# Antibody variants against the donkey polymeric immunoglobulin receptor

The target is an Ig-like V-type domain of the *Equus asinus* polymeric immunoglobulin receptor.

Target sequence: GGKVSISCPFTSANLPNVKSVCKQIADKHCVRVIDSAGYKEPSYEGRAKLIIQGTTQTEFFFIIDQLQVEDDGKYVCQAGDDSSGDKSNVDLHV

Starting antibody Fv: VH: QVQLVQSGAEVKKPGASVKVSCKASGYSFTFYYIHWVRQAPGQGLEWMGYIDPEEGDTKYNEKFKGKATMTSDTSASTAYMELSSLRSDDTAVYYCARISGPTYDLAYWGQGTTVTVSS VL: DIVMTQSPSTLSASVGDRVTITCKASQSISKKLAWYQQKPGKAPKLLISDATTLQSGVPSRFSGSGSGTEFTLTISSLQPDDFATYFCQQTNDFPWTFGQGTKLEIK

Co-folded model of the target and the binder:
């Protein structure tokens, strides 16, 4: 039932890029959770959001409220395209 | 079926404002942003911005900041776009649209609302 | 802003012809490109996402290719129903931007 805020840094070259977060599953596939183009995975509806602060900040935040055991795992933050954009990894322990 | 149904055509004089509605059905309204796109007569398409109906957050193309105001009413599953201080070059068809899913392409479009500004 | 430039602006072709429309981005957009078809008085219809992925219900004569800055839409055997205007759109950066359009006229 808790709340977590995950910091997702990126380089200034990717300020205009769409921002996204996916959850990595055991077979190394990363399933989209949320993005700044408007997707929210149904199991996170009402309890996940992105905070993108203006046009000069090189950090966005991924927030999960009402934490569930199933939220445990590795998350990949991304600014830009899937293959060459900025990525950062966060292990979430619930 | 995902459906976006927009309000009807509007004829306005310069200086007036107009509020276009976009009613969504066939999906959970708060799961997806509503994007707005304009098309001036005989011209191409211009992305205007989006609204997150869950949080009320908006992002505007800088070209339309101060011109457009995007809002939503989650209880009515409806997004709105208000255009202020209308000029003749605001004459266009205005579309609402939604992405398909995890890809960023606009798969679902409203039928368009024609706004005509003439003196 | 990323400028998307389509060519040609107008294309005339006959039924059965192979048609290619190109779209160039002013900087790399990876594969973040969509293609749309628009008929007069109608909203755009999504044909291809992520440069190459054909949307469900779109005839297989449509195909997309490219990555980086140069992209093509190909219609392998033009049909009467394909008379329309075609737009590309990049979805890599906000603001999202469209090409100026290619009007496909059937002789």
């Amino acid at each position: 039932g808790g709340k977590v805020s995950i910091s997702c840094p990126f380089t200034s070259a990717n300020l205009p890029n769409v921002k996204s977060v996916c959850k990595q599953i055991a077979d190394k596939h990363c399933v989209r959770v949320i993005d700044s183009a408007g997707y929210k995975e149904p199991s996170y509806e009402g309890r996940a959001k992105l905070i993108i602060q203006g046009t000069t900040q090189t950090e966005f935040f991924f927030i999960i409220d009402q934490l569930q055991v199933e939220d445990d795992g590795k998350y990949v933050c991304q600014a830009g395209d899937d293959s060459s954009g900025d990525k950062s990894n966060v292990d979430l322990h619930v | 079926q995902v459906q976006l149904v927009q309000s009807g055509a509007e004829v306005k004089k310069p200086g007036a404002s107009v509020k276009v509605s976009c009613k969504a059905s066939g999906y959970s309204f708060t799961f997806y942003y509503i994007h707005w796109v304009r098309q001036a007569p005989g011209q191409g398409l211009e992305w205007m911005g989006y609204i997150d109906p869950e949080e009320g957050d908006t992002k505007y193309n800088e070209k339309f900041k101060g011109k457009a105001t995007m809002t939503s009413d989650t209880s009515a599953s409806t997004a709105y776009m208000e255009l202020s201080s209308l000029r003749s070059d605001d004459t266009a068809v205005y579309y609402c649209a939604r992405i398909s899913g995890p890809t960023y392409d606009l798969a679902y479009w409203g039928q368009g609302t024609t706004v005509t500004v003439s003196s | 802003d990323i400028v998307m430039t389509q060519s040609p602006s107008t294309l005339s072709a006959s039924v059965g012809d192979r048609v290619t429309i190109t779209c160039k981005a002013s900087q790399s957009i990876s594969k973040k490109l969509a293609w749309y078809q628009q008929k007069p008085g109608k909203a755009p219809k999504l044909l291809i996402s992520d440069a190459t992925t054909l949307q469900s219900g779109v005839p297989s004569r449509f195909s997309g290719s490219g990555s980086g800055t140069e992209f093509t839409l190909t219609i392998s055997s033009l049909q009467p129903d394909d008379f329309a205007t075609y737009f590309c759109q990049q979805t890599n950066d906000f603001p999202w931007t469209f090409g100026q359009g290619t009007k496909l006229e059937i002789k």

Numbering runs sequentially along each chain. Nothing is assayed; all structures and effects on binding are a model's predictions.

The starting design sits over the target's Ser36 to Lys40 loop. Heavy Tyr33, heavy Tyr104 and light Trp96 surround target Ala37, while heavy Asp52 and Glu54 form salt bridges with target Lys40. Alongside, light residues 92 to 94 follow target Pro16 to Val18.

## Candidate 1

The changes are heavy Tyr104 to Gln and light Phe94 to Leu. Both rings rest on target Val18, and the tyrosine also hydrogen-bonds to target Arg32. The candidate is far inferior by the score. No reliable pose emerges; lost aromatic packing is a plausible cause.

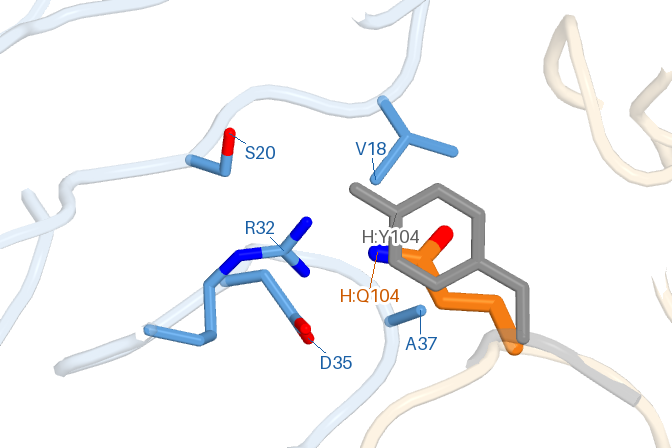
Heavy Tyr104 (gray) to Gln (orange), overlaid on the parent's pose, with target Val18, Ser20, Arg32, Asp35 and Ala37 in blue. Dashes in these pictures mark polar contacts in a single prediction; the text counts only contacts that most of the models share.

## Candidate 2

Light Asp93 to Glu lengthens a CDR-L3 residue that touches target Pro16 and hydrogen-bonds to Asn17. By the score, this is far inferior. Its placement is uncertain, but with the charge preserved, extra length is the likely problem.

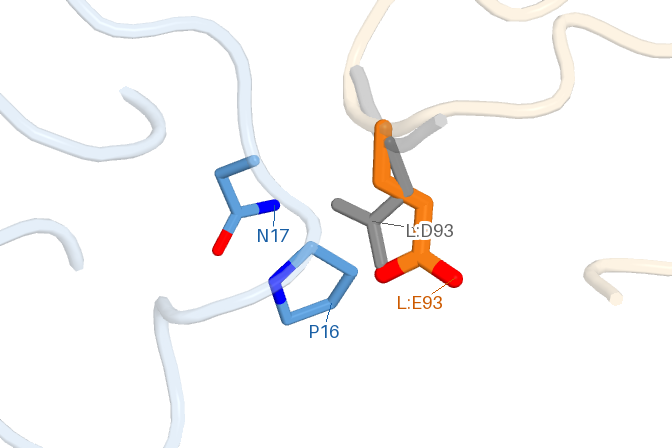
Light Asp93 to Glu, beside target Pro16 and Asn17.

## Candidate 3

Heavy Tyr32 to Trp enlarges a CDR-H1 ring lying against target Tyr39, while light Asp93 to Thr replaces the partner of target Asn17. The pair proves far inferior by the score. The pose is unresolved; either tryptophan's bulk or threonine's branching might crowd the interface.

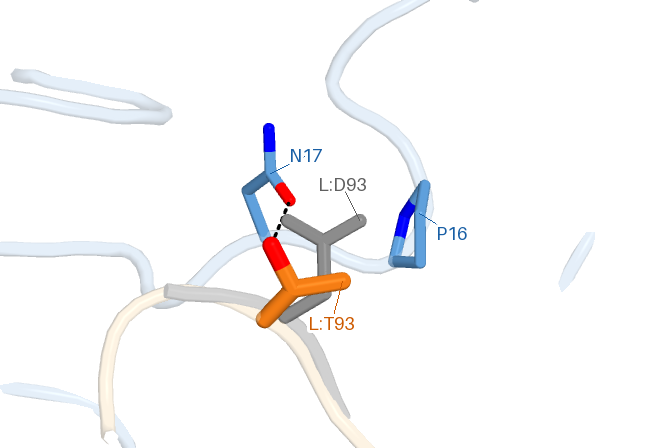
Light Asp93 to Thr, beside target Pro16 and Asn17.

## Candidate 4

Heavy Pro102 to Arg accompanies light Asn92 to Tyr. The original backbones hydrogen-bond to target Arg32 and Val18, respectively. The score rates this far inferior. Without a dependable pose, charge repulsion from target Arg32 and crowding by tyrosine are only possibilities.

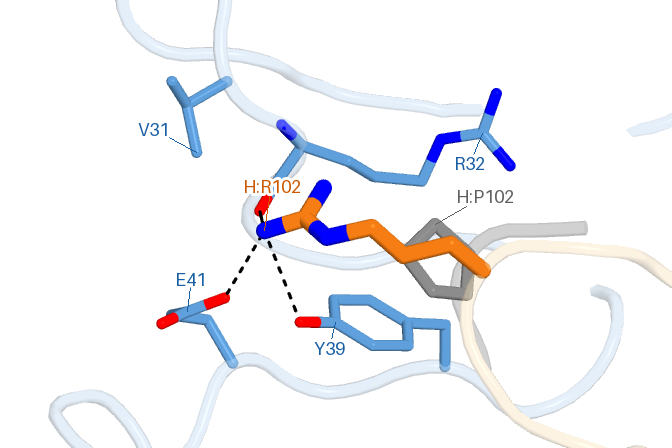
Heavy Pro102 to Arg, near target Val31, Arg32, Tyr39 and Glu41.

## Candidate 5

Light Asp93 to Lys reverses the charge against target Pro16 and Asn17. The result is far inferior by the score, with no trustworthy pose. Since glutamate also fares badly, length seems more important than the sign of the charge.

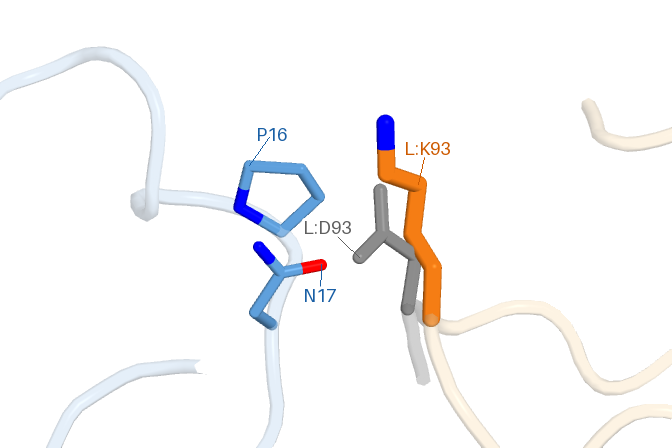
Light Asp93 to Lys, beside target Pro16 and Asn17.

## Candidate 6

Heavy Tyr104 to Thr removes the CDR-H3 ring covering target Val18, Arg32, Asp35 and Ala37. This candidate is inferior by the score. Its contacts are uncertain, but threonine is probably too short to span that patch.

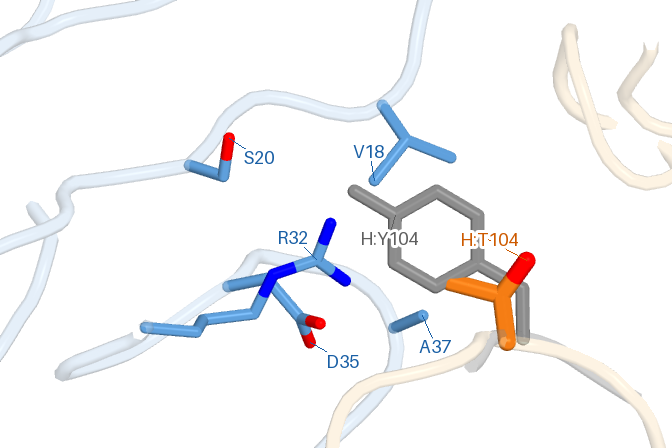
Heavy Tyr104 to Thr, with target Val18, Ser20, Arg32, Asp35 and Ala37.

## Candidate 7

Light Phe94 to Ser puts a small polar group where a ring meets target Val18 and Ser36. It comes out far inferior by the score. No convincing pose results, suggesting that this hydrophobic contact helps seat CDR-L3.

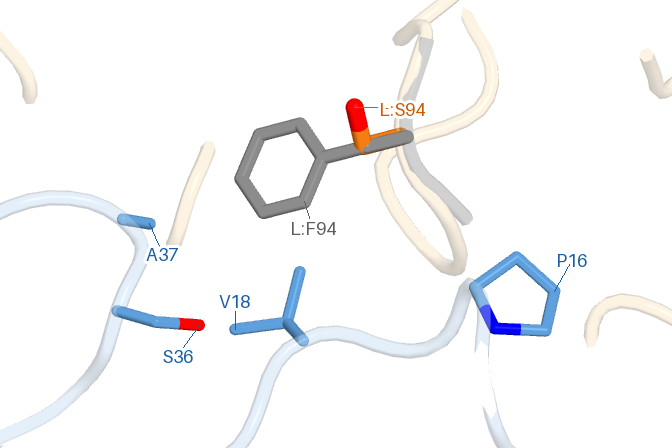
Light Phe94 to Ser, overlaid on the parent's pose, with target Pro16, Val18, Ser36 and Ala37.

## Candidate 8

Light Asn92 to Asp adds charge to a residue whose backbone pairs with that of target Val18. By the score, it is far inferior. The pose is unreliable, and the backbone bond offers no explanation, though nearby target Asp81 might repel the acid.

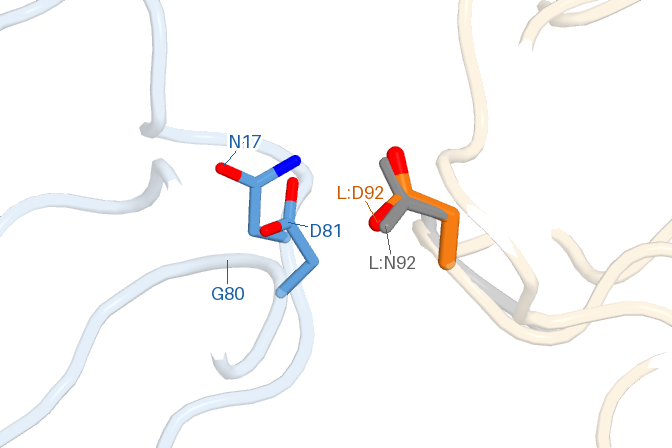
Light Asn92 to Asp, overlaid on the parent's pose, with target Asn17, Gly80 and Asp81.

## Candidate 9

Light Asp93 to Ser shortens and neutralizes the side chain touching target Pro16 and Asn17. This is superior by the score and becomes the parent sequence. Serine keeps both the packing and the hydrogen bond, so contacts alone do not explain the gain. A small, unbranched polar residue may simply fit more easily.

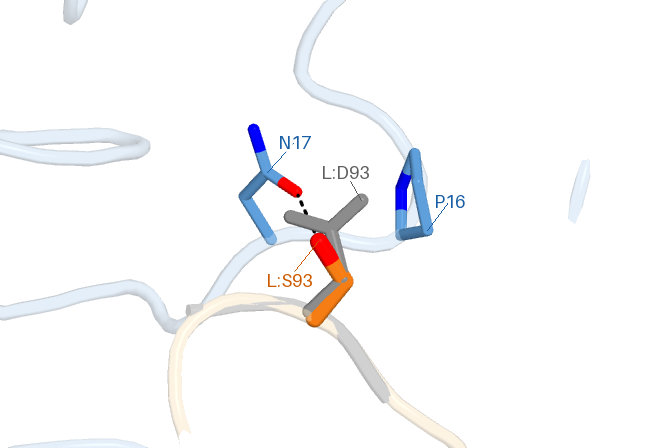
Light Asp93 to Ser, beside target Pro16 and Asn17.

## Candidate 10

Heavy Tyr32 to Pro comes with heavy Ile99 to Lys in CDR-H3. Both old residues contact target Tyr39, and the isoleucine also meets Gly38. The combination is superior by the score, and both changes enter the parent sequence.

Heavy Lys99 forms a salt bridge with target Asp35 and lies along Ala37 to Tyr39, while heavy Pro32 only grazes target Gly38. Light Lys32 and Phe94 gain contacts with target Val18 and Ala37, respectively. Heavy Phe31 trades its backbone bond to target Lys40 for packing and leaves Pro42. The new charge pair could explain the gain, but neither change is tested alone.

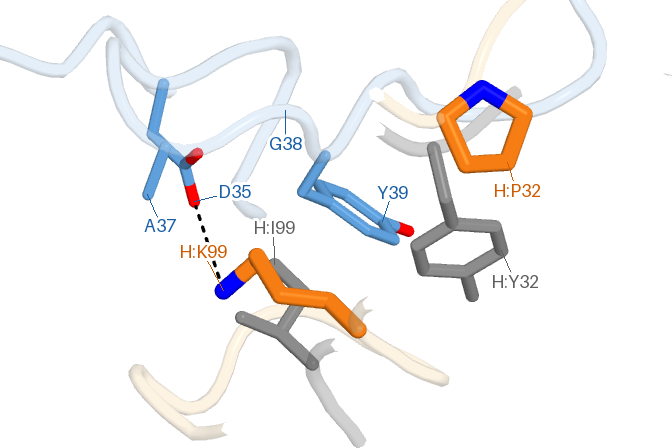
Heavy Ile99 to Lys and Tyr32 to Pro, with target Asp35, Ala37, Gly38 and Tyr39.

## Candidate 11

Heavy Pro102 to Leu alters a contact with target Arg32 and Tyr39, and light Ser93 to Arg alters one with target Pro16 and Asn17. The score places this far inferior to the parent sequence. It cannot be placed reliably. Arginine may be too long, as lysine seems to be, though losing proline could also matter.

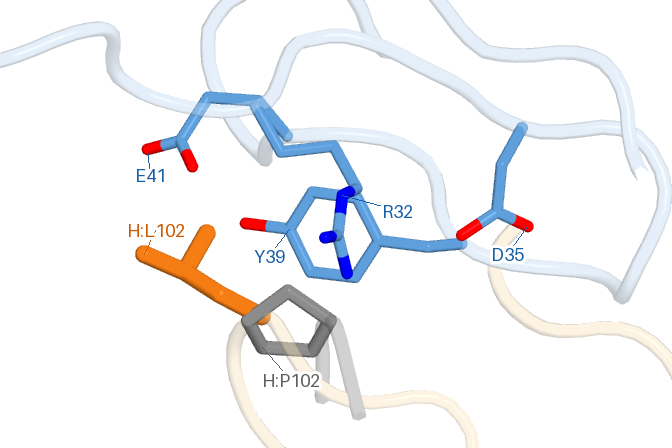
Heavy Pro102 to Leu, near target Arg32, Asp35, Tyr39 and Glu41.

## Candidate 12

Heavy Glu55 to Asp shortens a CDR-H2 acid that leans on target Lys49 and forms a salt bridge with it. The change is superior by the score and joins the parent sequence.

The bridge survives without the packing, and heavy Asp52 and Asp57 now also pair with target Lys49, although heavy Thr30 loses its hydrogen bond to target Glu45. The shorter acid probably lets its neighbors gather around the lysine.

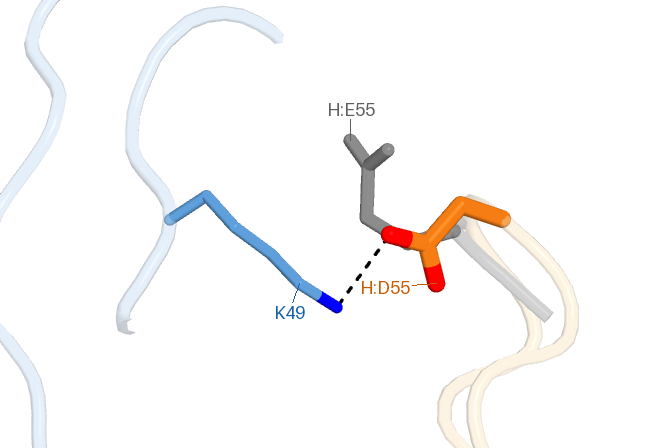
Heavy Glu55 to Asp, beside target Lys49.

## Candidate 13

Heavy Phe31 to Asn replaces a CDR-H1 ring resting on target Glu45. The candidate is about level by the score, so the parent sequence stays. Asparagine touches target Glu45 and Lys40 and hydrogen-bonds to the latter's backbone, perhaps offsetting the lost ring.

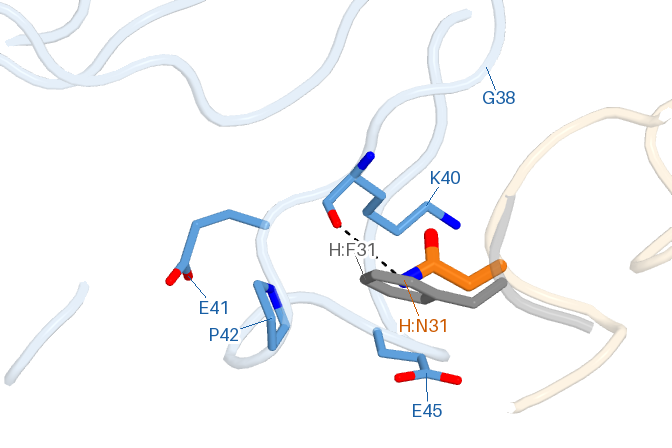
Heavy Phe31 to Asn, with target Gly38, Lys40, Glu41, Pro42 and Glu45.

## Candidate 14

Heavy Pro102 to Ala trims a contact with target Arg32 and Tyr39; light Phe94 to Gly removes the ring against target Val18, Ser36 and Ala37. Together they are far inferior by the score. The pose is uncertain; both changes could reduce packing and loosen their loops.

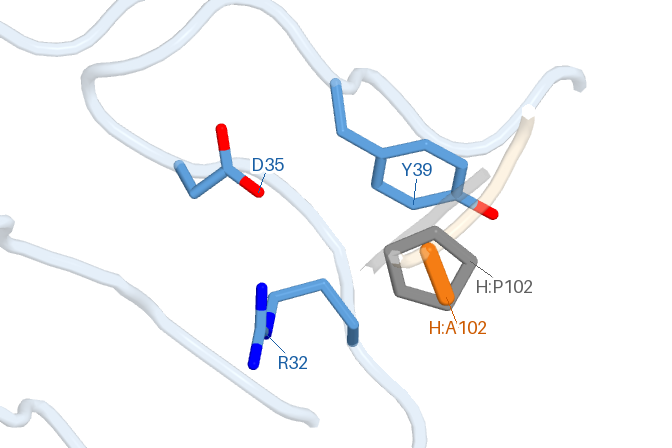
Heavy Pro102 to Ala, overlaid on the parent's pose, with target Arg32, Asp35 and Tyr39.

## Candidate 15

Heavy Gly101 to Val adds bulk where CDR-H3 just brushes target Tyr39. It is far inferior by the score. Valine now contacts that tyrosine, but heavy Pro102 no longer does, and heavy Lys99 sits near the like-charged target Arg32. The branched side chain may distort the loop.

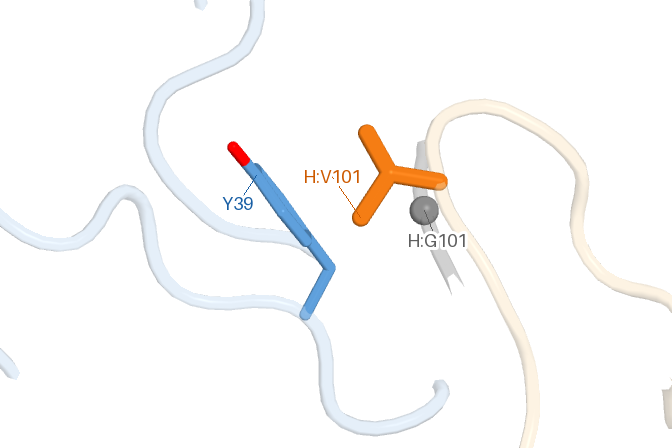
Heavy Gly101 to Val, beside target Tyr39.

## What the target wants

Candidate 12 is the best overall, far superior to the start by the score, with a confidently predicted interface. It carries light Asp93 to Ser and heavy Tyr32 to Pro, Ile99 to Lys and Glu55 to Asp.

Final sequence: VH: QVQLVQSGAEVKKPGASVKVSCKASGYSFTFPYIHWVRQAPGQGLEWMGYIDPEDGDTKYNEKFKGKATMTSDTSASTAYMELSSLRSDDTAVYYCARKSGPTYDLAYWGQGTTVTVSS VL: DIVMTQSPSTLSASVGDRVTITCKASQSISKKLAWYQQKPGKAPKLLISDATTLQSGVPSRFSGSGSGTEFTLTISSLQPDDFATYFCQQTNSFPWTFGQGTKLEIK

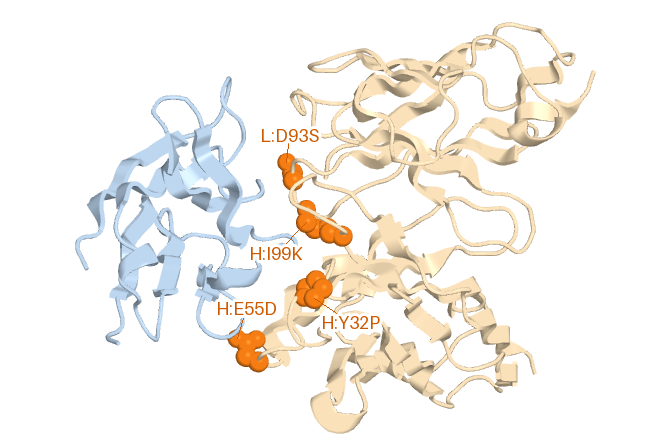
The final complex, with the target pale blue, the binder pale orange and the changed side chains as orange spheres.

The predictions favor aromatic rings at heavy 104 and light 94 over target Val18 and Ala37, flanked by complementary charges. Heavy-chain acids at 52, 54, 55 and 57 meet target Lys40 and Lys49, with aspartate preferred at 55. Heavy Lys99 pairs with target Asp35, though its predicted benefit is seen only together with heavy Pro32.

They also favor small polar serine at light 93, neutral asparagine at light 92, glycine at heavy 101 and, less certainly, proline at heavy 102. Heavy 31 accepts phenylalanine or asparagine. For predicted binding, the changes to avoid are long side chains at light 93, aspartate at light 92, bulk at heavy 101 and loss of either central ring.